The target was a protein containing a TnsA endonuclease N-terminal domain. Its binding site comprised an exposed strand edge, the helices beside it and a polar loop.

Target sequence: MILQEGMLQFDFAGAVDAFKFDEQDRALATYHGLSHCMKAVDFVVEYPDHYLFVEIKDPKNSNRYGSAQDKLTLIKNLTTKFRDTFLYRWAENQLDKPVRYQCLVELDNAQTLYLMNQLKNQLPTNKHPARWQRPLVHLCAVANQATWNITFPNIQINRVT

Starting minibinder sequence: SKKEMAKLARKLQKIKYRLAESSDNIKPSIQKVLVELLNAVQAGGASDKEIKRIQKLVDDMLADTANDTELDKQVKKELKEIFEEFVKVVKKQQ

The predicted pose of the binder on its target:
């Protein structure tokens, strides 16, 4: 199943379903209707054994290196997009499988690993609170295009136009 | 060769995947080695100076045993092995 975000085309090989969750076209059945109050990840993908939420930071705007404040803002944005998407999917009863989160951020390997570590602090995995019956997220990764294919070897990225 | 470097890249990114599944923070000493090996493998090689620098980072990682989890121990062993194979591949190119 093939989806496009900006200049990037994603081939979700082996997916049961895949769609643009942050759909802006009100005529489409995938329009979520809450863009005024909720953030959303770009894609929701269903595999036989898990869901994958995919967030893509626009490469043209991904030069947000520099200040510690820019990094904190990016971490908050990625966190909010996951939590709001999770809440929406929970409300529509579409969380019957473990959820994985993958972010494409066109930063170098040092920055993507830093962001991954910070995002993991915000989204509990296997060390969730004892009162929780399950983790919020089962995998939380940040990758650039060069490292993407190993995290999800069935997802091929092609640049178009 | 490109095939050998691609195999090393897959091993490194599999380690990144296992770290992405853990709730534990990535130890700074492990993160440094992972970043440098990813960069070197993606560049397709490294100079003798760069290899010596990465060797120092690997030695520092192995010496940094405080609060190691079982995952940290496994990852350290794997990163050391990948670095040794990387050096062998680079020497074949010479």
């Amino acid at each position: 199943m093939i989806l496009q975000e900006g200049m990037l085309q994603f081939d979700f090989a082996g997916a049961v379903d895949a769609f643009k969750f942050d759909e802006q076209d009100r005529a489409l059945a995938t329009y979520h209707g809450l863009s005024h109050c909720m953030k959303a990840v770009d894609f929701v993908v269903e595999y036989p054994d898990h869901y994958l939420f995919v967030e893509i930071k626009d490469p043209k705007n991904s030069n947000r290196y520099g200040s510690a404040q820019d990094k904190l803002t990016l971490i908050k944005n990625l966190t909010t997009k996951f939590r709001d998407t999770f809440l929406y999917r929970w409300a529509e009863n579409q969380l019957d499988k473990p959820v994985r989160y993958q972010c494409l951020v066109e930063l170098d390997n040092a920055q993507t690993l830093y962001l991954m570590n910070q995002l993991k602090n915000q989204l509990p995995t296997n060390k969730h609170p004892a009162r929780w019956q399950r983790p919020l997220v089962h995998l939380c990764a940040v990758a650039n295009q060069a490292t993407w294919n190993i995290t999800f070897p069935n997802i091929q990225i092609n640049r178009v136009t | 060769s490109k095939k050998e470097m691609a195999k090393l890249a897959r091993k490194l990114q599999k380690i990144k995947y296992r770290l992405a599944e853990s709730s534990d923070n990535i130890k700074p000493s492990i993160q440094k080695v992972l970043v440098e090996l990813l960069n070197a493998v993606q560049a397709g090689g490294a100079s003798d100076k760069e290899i010596k620098r990465i060797q120092k980072l690997v030695d520092d990682m192995l010496a940094d045993t405080a609060n190691d989890t079982e995952l940290d121990k496994q990852v350290k062993k794997e990163l050391k092995e990948i670095f040794e194979e990387f050096v062998k591949v680079v020497k074949k190119q010479q």

All structures were computed, and every effect on binding was a prediction drawn from the modelled interface, not a measurement. Each trial mutated the best design so far, the incumbent. The binder had 94 residues, so every residue numbered 100 or above belongs to the target.

## Trial 1: Ser23Asn/Asn25Leu

In the binder's loop, Ser23 hydrogen-bonded to target Thr125, Asn126 and Lys127, while Asn25 lay against Asn117. Ser23Asn/Asn25Leu ranked about level with the start and was not kept. Asn23 lost the serine's side-chain hydrogen bonds, while Leu25 additionally reached Lys120 and Asn121, so loss and gain may have cancelled.

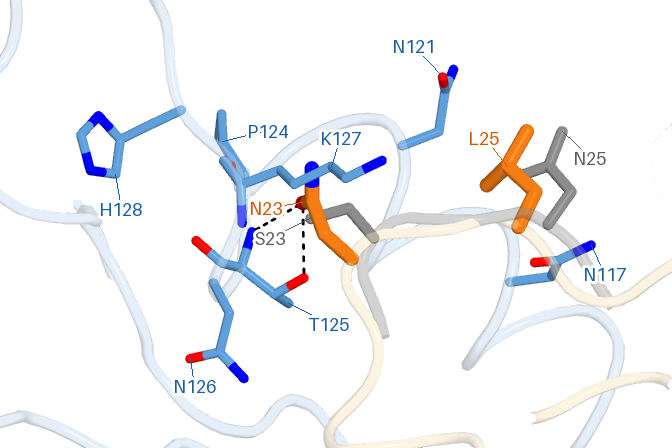
Ser23Asn/Asn25Leu is shown with old side chains in gray, new ones in orange and target residues, including Asn117, Asn121 and Thr125 to Lys127, in blue. Only one of the repeated predictions is pictured each time, with dashes for its possible hydrogen bonds; the description keeps to bonds found in a majority of the models.

## Trial 2: Gln13Phe

Gln13, on the binder's first helix, rested against target Ile150. Gln13Phe was expected to enhance affinity and became the incumbent. The ring contacted Thr147, Ile150 and Thr151, although the benefit may have come simply from removing a polar amide from this methyl-rich patch.

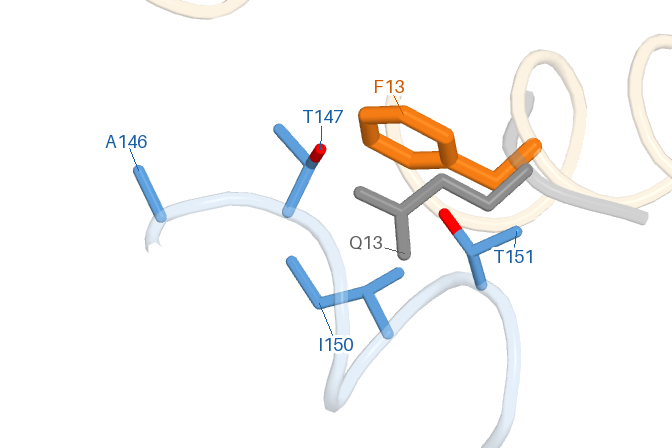
Gln13Phe is shown beside target Thr147, Ile150 and Thr151.

## Trial 3: Ala20Phe/Ile26Phe

Ala20, on the first helix, nestled among target Met116, Leu139 and Ala141, its backbone hydrogen-bonded to that of Cys140. Ile26, in the loop, touched Leu113 and Asn117. Mutating both to phenylalanine ranked lower. Phe20 reached toward Lys120, Thr125 and Val137 and lost the backbone bond, while Phe26 made no lasting contact. Crowding at the strand edge was a plausible cause, though neither mutation was isolated.

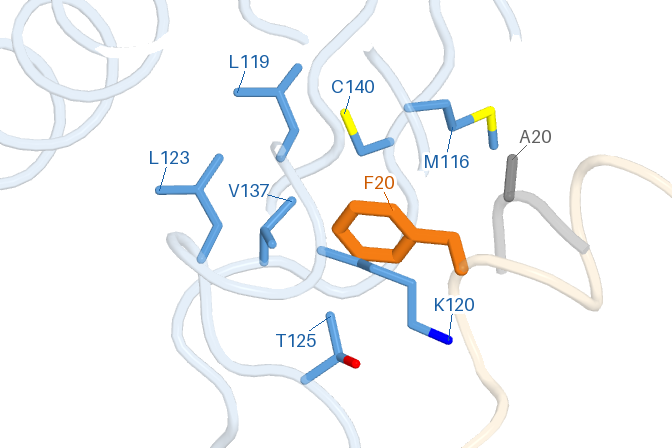
Ala20Phe is shown among target Met116, Lys120, Thr125, Val137 and Cys140.

## Trial 4: Ser23Asp/Val35Phe

Ser23 lay against target Asn126 and Lys127, and Val35, on the binder's second helix, against Ala110 and Leu113. Ser23Asp/Val35Phe was expected to reduce affinity sharply. The binder could no longer be placed reliably. A ring may have been too bulky between the closely apposed helices, but the pairing left the cause uncertain.

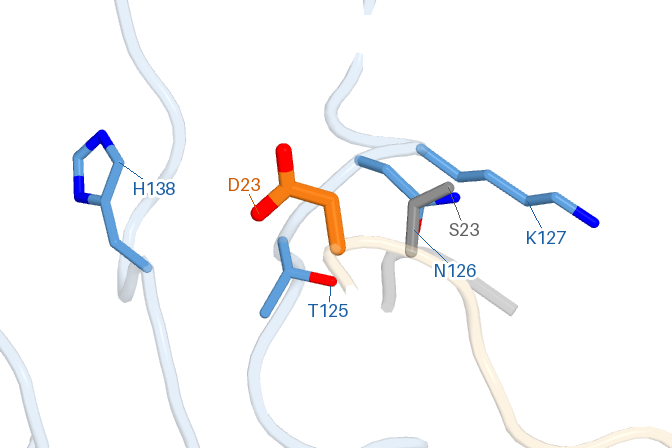
Ser23Asp is shown with target Thr125, Asn126, Lys127 and His138.

## Trial 5: Ala20Leu/Asn25Trp

This pair enlarged Ala20, at the target's strand edge, and Asn25, which now hydrogen-bonded to target Asn121. The variant ranked far lower and had no dependable binding geometry. Leucine may have overfilled a space suited to a methyl group, although tryptophan could also have disturbed the loop.

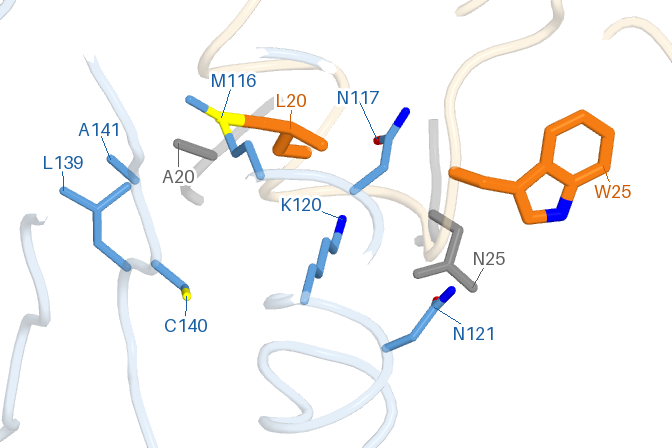
Ala20Leu/Asn25Trp is shown near target Met116, Asn121, Leu139 and Cys140.

## Trial 6: Tyr17Arg

Tyr17, on the first helix, hydrogen-bonded to target Arg100 and packed against Leu139 and Phe152. Arginine here was expected to reduce affinity greatly. It only grazed Thr151 and Pro153, and a salt bridge from binder Glu21 to Arg100 disappeared. The likely costs were lost aromatic packing and a positive charge brought near Arg100.

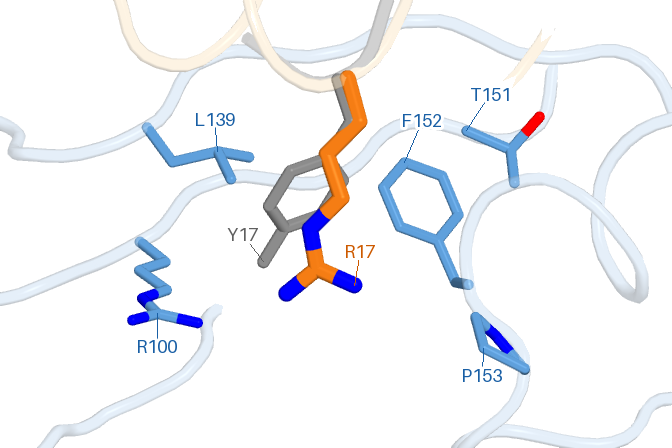
Tyr17Arg is shown with target Arg100, Leu139, Thr151, Phe152 and Pro153.

## Trial 7: Glu21Met/Ile26Tyr

Glu21, ending the first helix, paired with target Arg100 and touched Leu139, while Ile26 met Leu113 and Asn117. Glu21Met/Ile26Tyr ranked far below the incumbent, and no trustworthy complex emerged. As in trial 3, an aromatic ring at position 26 may have fitted poorly, though its effect could not be separated from the loss of charge.

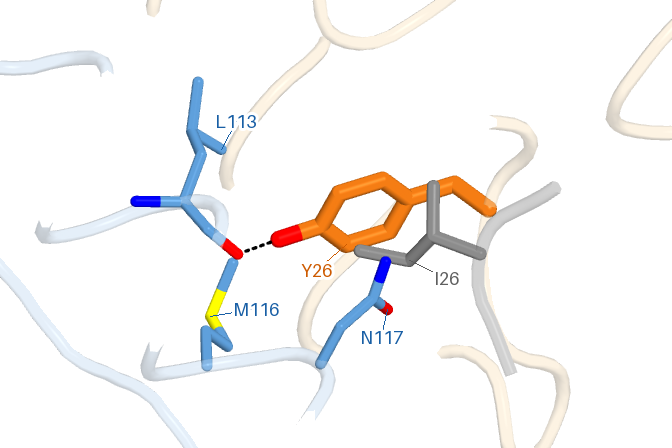
Ile26Tyr is shown beside target Leu113, Met116 and Asn117.

## Trial 8: Ser22Tyr

Ser22, at the start of the binder's loop, hydrogen-bonded through its backbone to target Lys120. Tyrosine was expected to reduce affinity severely, and it left the binder's placement uncertain. Because the original contact used only the backbone, the small side chain may have mattered for shaping the turn.

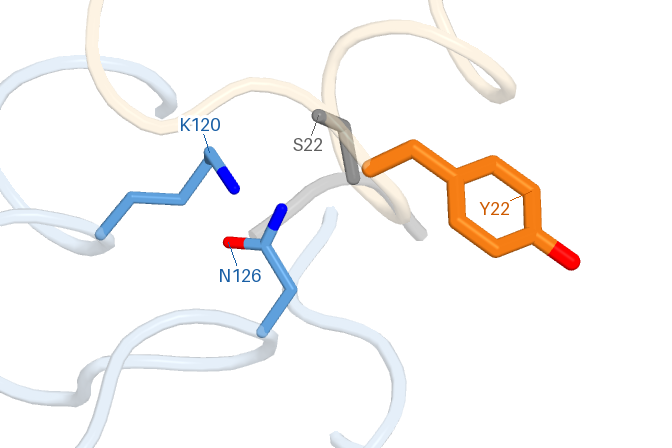
Ser22Tyr is shown with target Lys120 and Asn126.

## Trial 9: Arg10Tyr

Arg10, on the first helix, only brushed target Ile150. Arg10Tyr ranked far lower, with no well-defined bound arrangement. So slight an original contact did not explain the result.

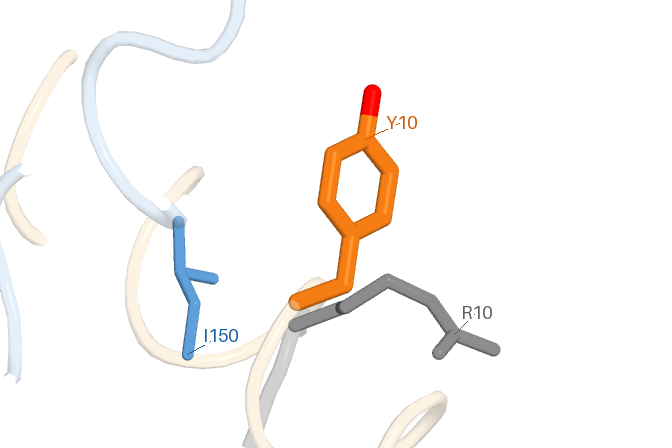
Arg10Tyr is shown next to target Ile150.

## Trial 10: Phe13Met/Gln42Ser

Phe13 covered target Thr147, Ile150 and Thr151, while Gln42, on the second helix, hydrogen-bonded to Asn109. Phe13Met/Gln42Ser left predicted affinity essentially unchanged, and the incumbent stayed. Methionine covered the same patch, but Ser42 disengaged and binder Asn39 also lost its bond to Asn109. Those polar contacts perhaps contributed little, unless methionine offset their loss.

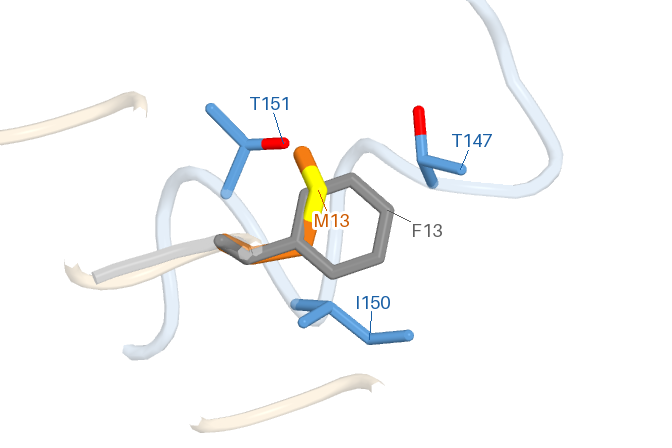
Phe13Met is shown against target Thr147, Ile150 and Thr151.

## Trial 11: Leu19Lys

Leu19, late in the first helix, offered a backbone hydrogen bond to target Lys120. With lysine in its place, the design ranked far lower. That bond survived and binder Asp24 gained a salt bridge to Lys127, but Tyr17 and Glu21 both lost their links to Arg100. A positive charge near Lys120, or the loss of leucine's packing, may have shifted the helix.

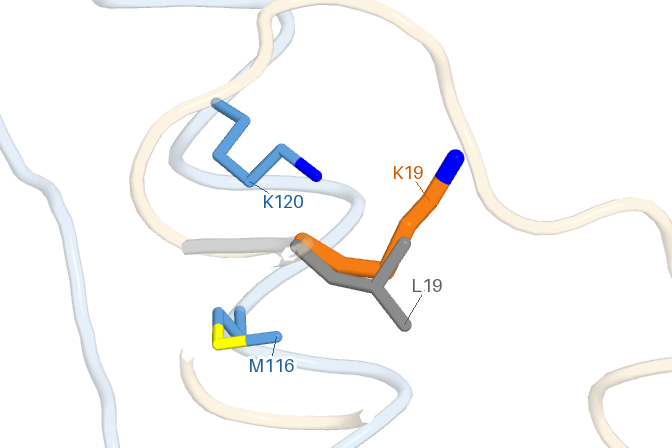
Leu19Lys is shown with target Met116 and Lys120.

## Trial 12: Lys16Ala/Ala20Phe

Lys16, on the first helix, stretched across target Leu113 and Met116 and hydrogen-bonded to the backbone of Val142, while Ala20 bonded to Cys140. Lys16Ala/Ala20Phe was expected to reduce affinity strongly. No reliable pose remained, possibly because both attachments to the strand were compromised at once.

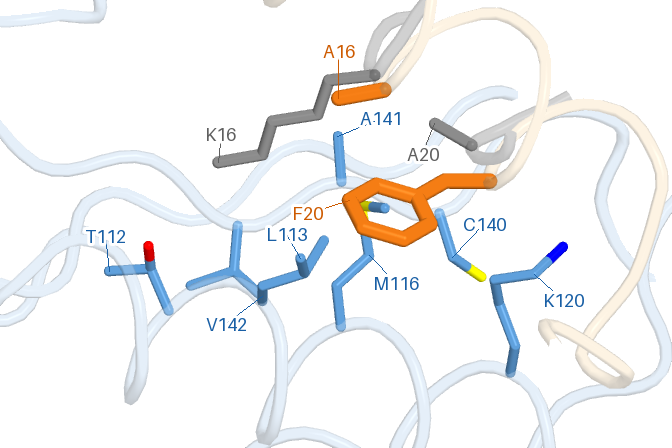
Lys16Ala/Ala20Phe is laid onto the incumbent's pose, near target Leu113, Met116, Cys140 and Val142.

## Trial 13: Lys16Tyr/Ser23Ala

Here Lys16, the partner of target Leu113, Met116 and Val142, became tyrosine, and Ser23, beside Asn126 and Lys127, became alanine. The pair ranked higher and was carried forward. Tyr16 preserved the lysine's contacts and added Thr147, while Ala23 kept the backbone bond to Lys127. The salt bridge between Glu21 and Arg100 was lost. A broad ring bearing a hydrogen-bond donor plausibly suited this site, but neither mutation could be credited alone.

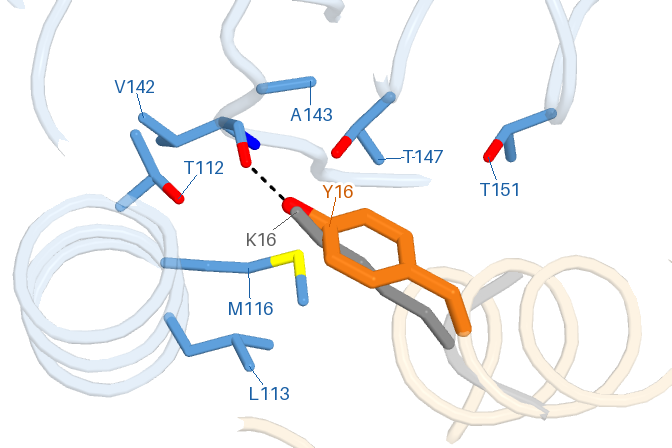
Lys16Tyr is shown among target Leu113, Met116, Val142 and Thr147.

## Trial 14: Phe13Gly

Phe13Gly removed the ring that lay over target Thr147, Ile150 and Thr151. It was expected to enhance affinity greatly and became the incumbent. Gly13 scarcely met the target, but binder Ala9 now packed against Ile150, and Arg10 bonded to the Ile150 backbone and touched Pro153. The binder's loop gave up hydrogen bonds to Asn117 and Asn121. Although glycine usually destabilizes helices, it probably let this one settle closer than glutamine, phenylalanine or methionine had allowed.

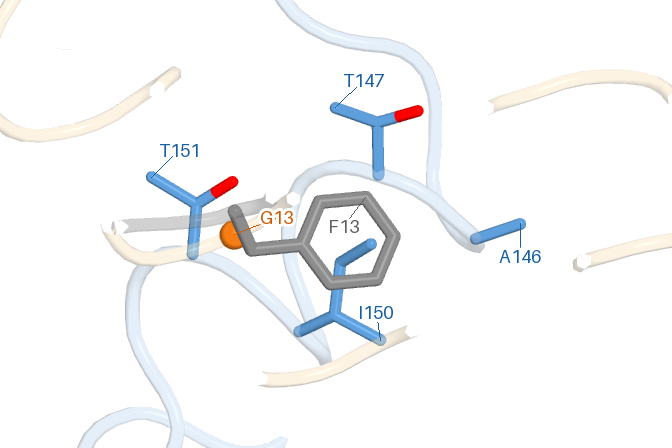
Phe13Gly is shown beside target Ala146, Thr147, Ile150 and Thr151.

## Trial 15: Glu21Leu

Glu21 now touched target Leu139 and bonded through its backbone to Asn126. Glu21Leu ranked alongside the incumbent and was not adopted. Leucine kept both contacts, and with the salt bridge already gone, the charge seemed dispensable.

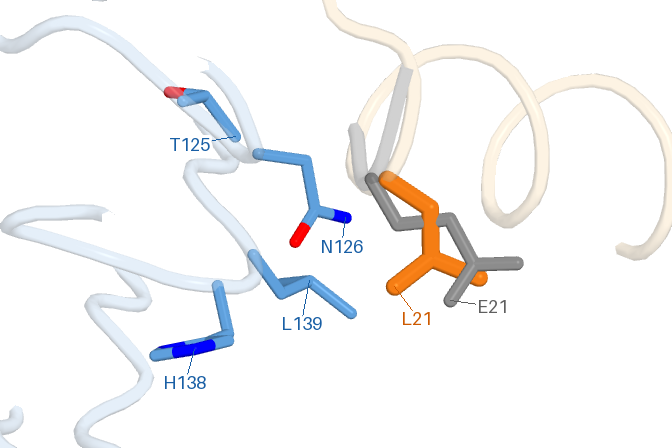
Glu21Leu is shown with target Thr125, Asn126, His138 and Leu139.

## Trial 16: Tyr16Trp

Tyr16 lay against target Met116, Thr147 and Thr151 and bonded to the Val142 backbone. Tryptophan made no clear difference to expected affinity, so tyrosine stayed. The indole retained these contacts and added Thr112 and Leu113, suggesting that extra surface offered little once a ring and a donor were present.

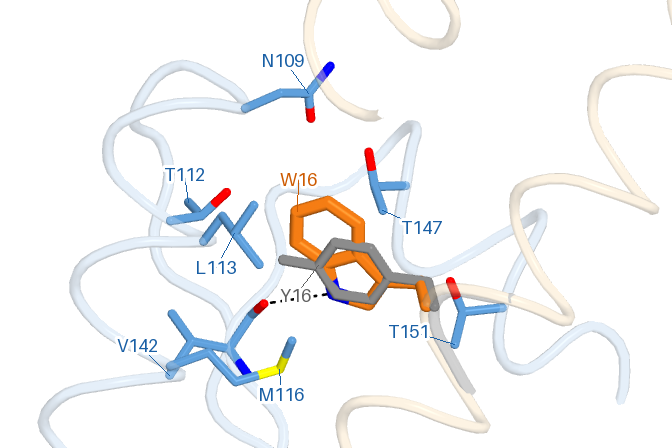
Tyr16Trp is shown among target Thr112, Leu113, Met116, Val142 and Thr147.

## Trial 17: Ala23Asp

Ala23 touched target Lys127 and bonded to it through the backbone. Ala23Asp ranked about the same and was not retained. Aspartate hydrogen-bonded to Thr125, Asn126 and Lys127, a gain perhaps offset by the cost of desolvating its charge. Its tolerance here pointed to Val35Phe as the likelier problem in trial 4, albeit in a different background.

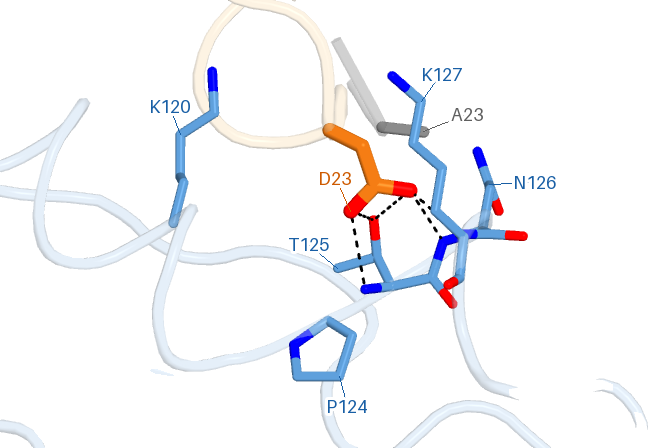
Ala23Asp is shown beside target Thr125, Asn126 and Lys127.

## The resulting design

The best design was that of trial 14. It differed from the start by Gln13Gly/Lys16Tyr/Ser23Ala, ranked far higher, and had a confidently predicted interface.

Final sequence: SKKEMAKLARKLGKIYYRLAESADNIKPSIQKVLVELLNAVQAGGASDKEIKRIQKLVDDMLADTANDTELDKQVKKELKEIFEEFVKVVKKQQ

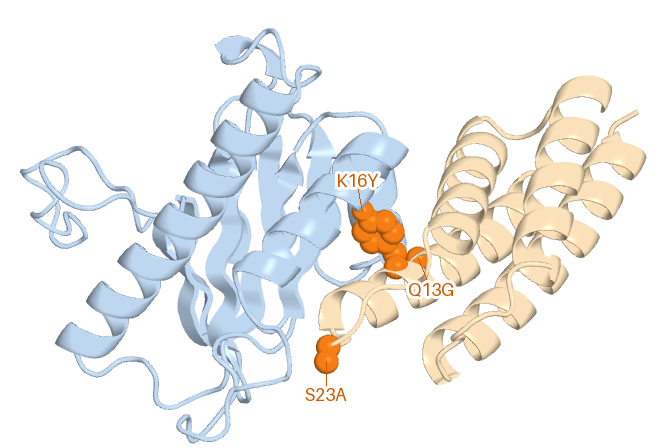
The whole final complex is shown with the target in pale blue, the binder in pale orange and side chains differing from the start as orange spheres.

## What the predictions favored

The predictions favored a first helix lying close against the target. Glycine ranked best at binder position 13, apparently letting Ala9 and Arg10 reach target Ile150. Position 16 suited an aromatic hydrogen-bond donor, tyrosine or tryptophan, directed at the Val142 backbone. Tyr17 supplied a ring for Leu139 and Phe152 and a hydroxyl for Arg100, while the small Ala20 allowed backbone pairing with Cys140. The binder's loop held Lys120 and Lys127 largely through its backbone, and the second helix rested on Asn109, Ala110 and Leu113 around a compact Val35.

Binder positions 21, 23, 25 and 42 tolerated some variation. The predictions disfavored positive charge at 17 or 19 and tyrosine at 10 or 22. On the evidence of paired mutations only, they also argued against larger residues at 20 and aromatic rings at 26 or 35.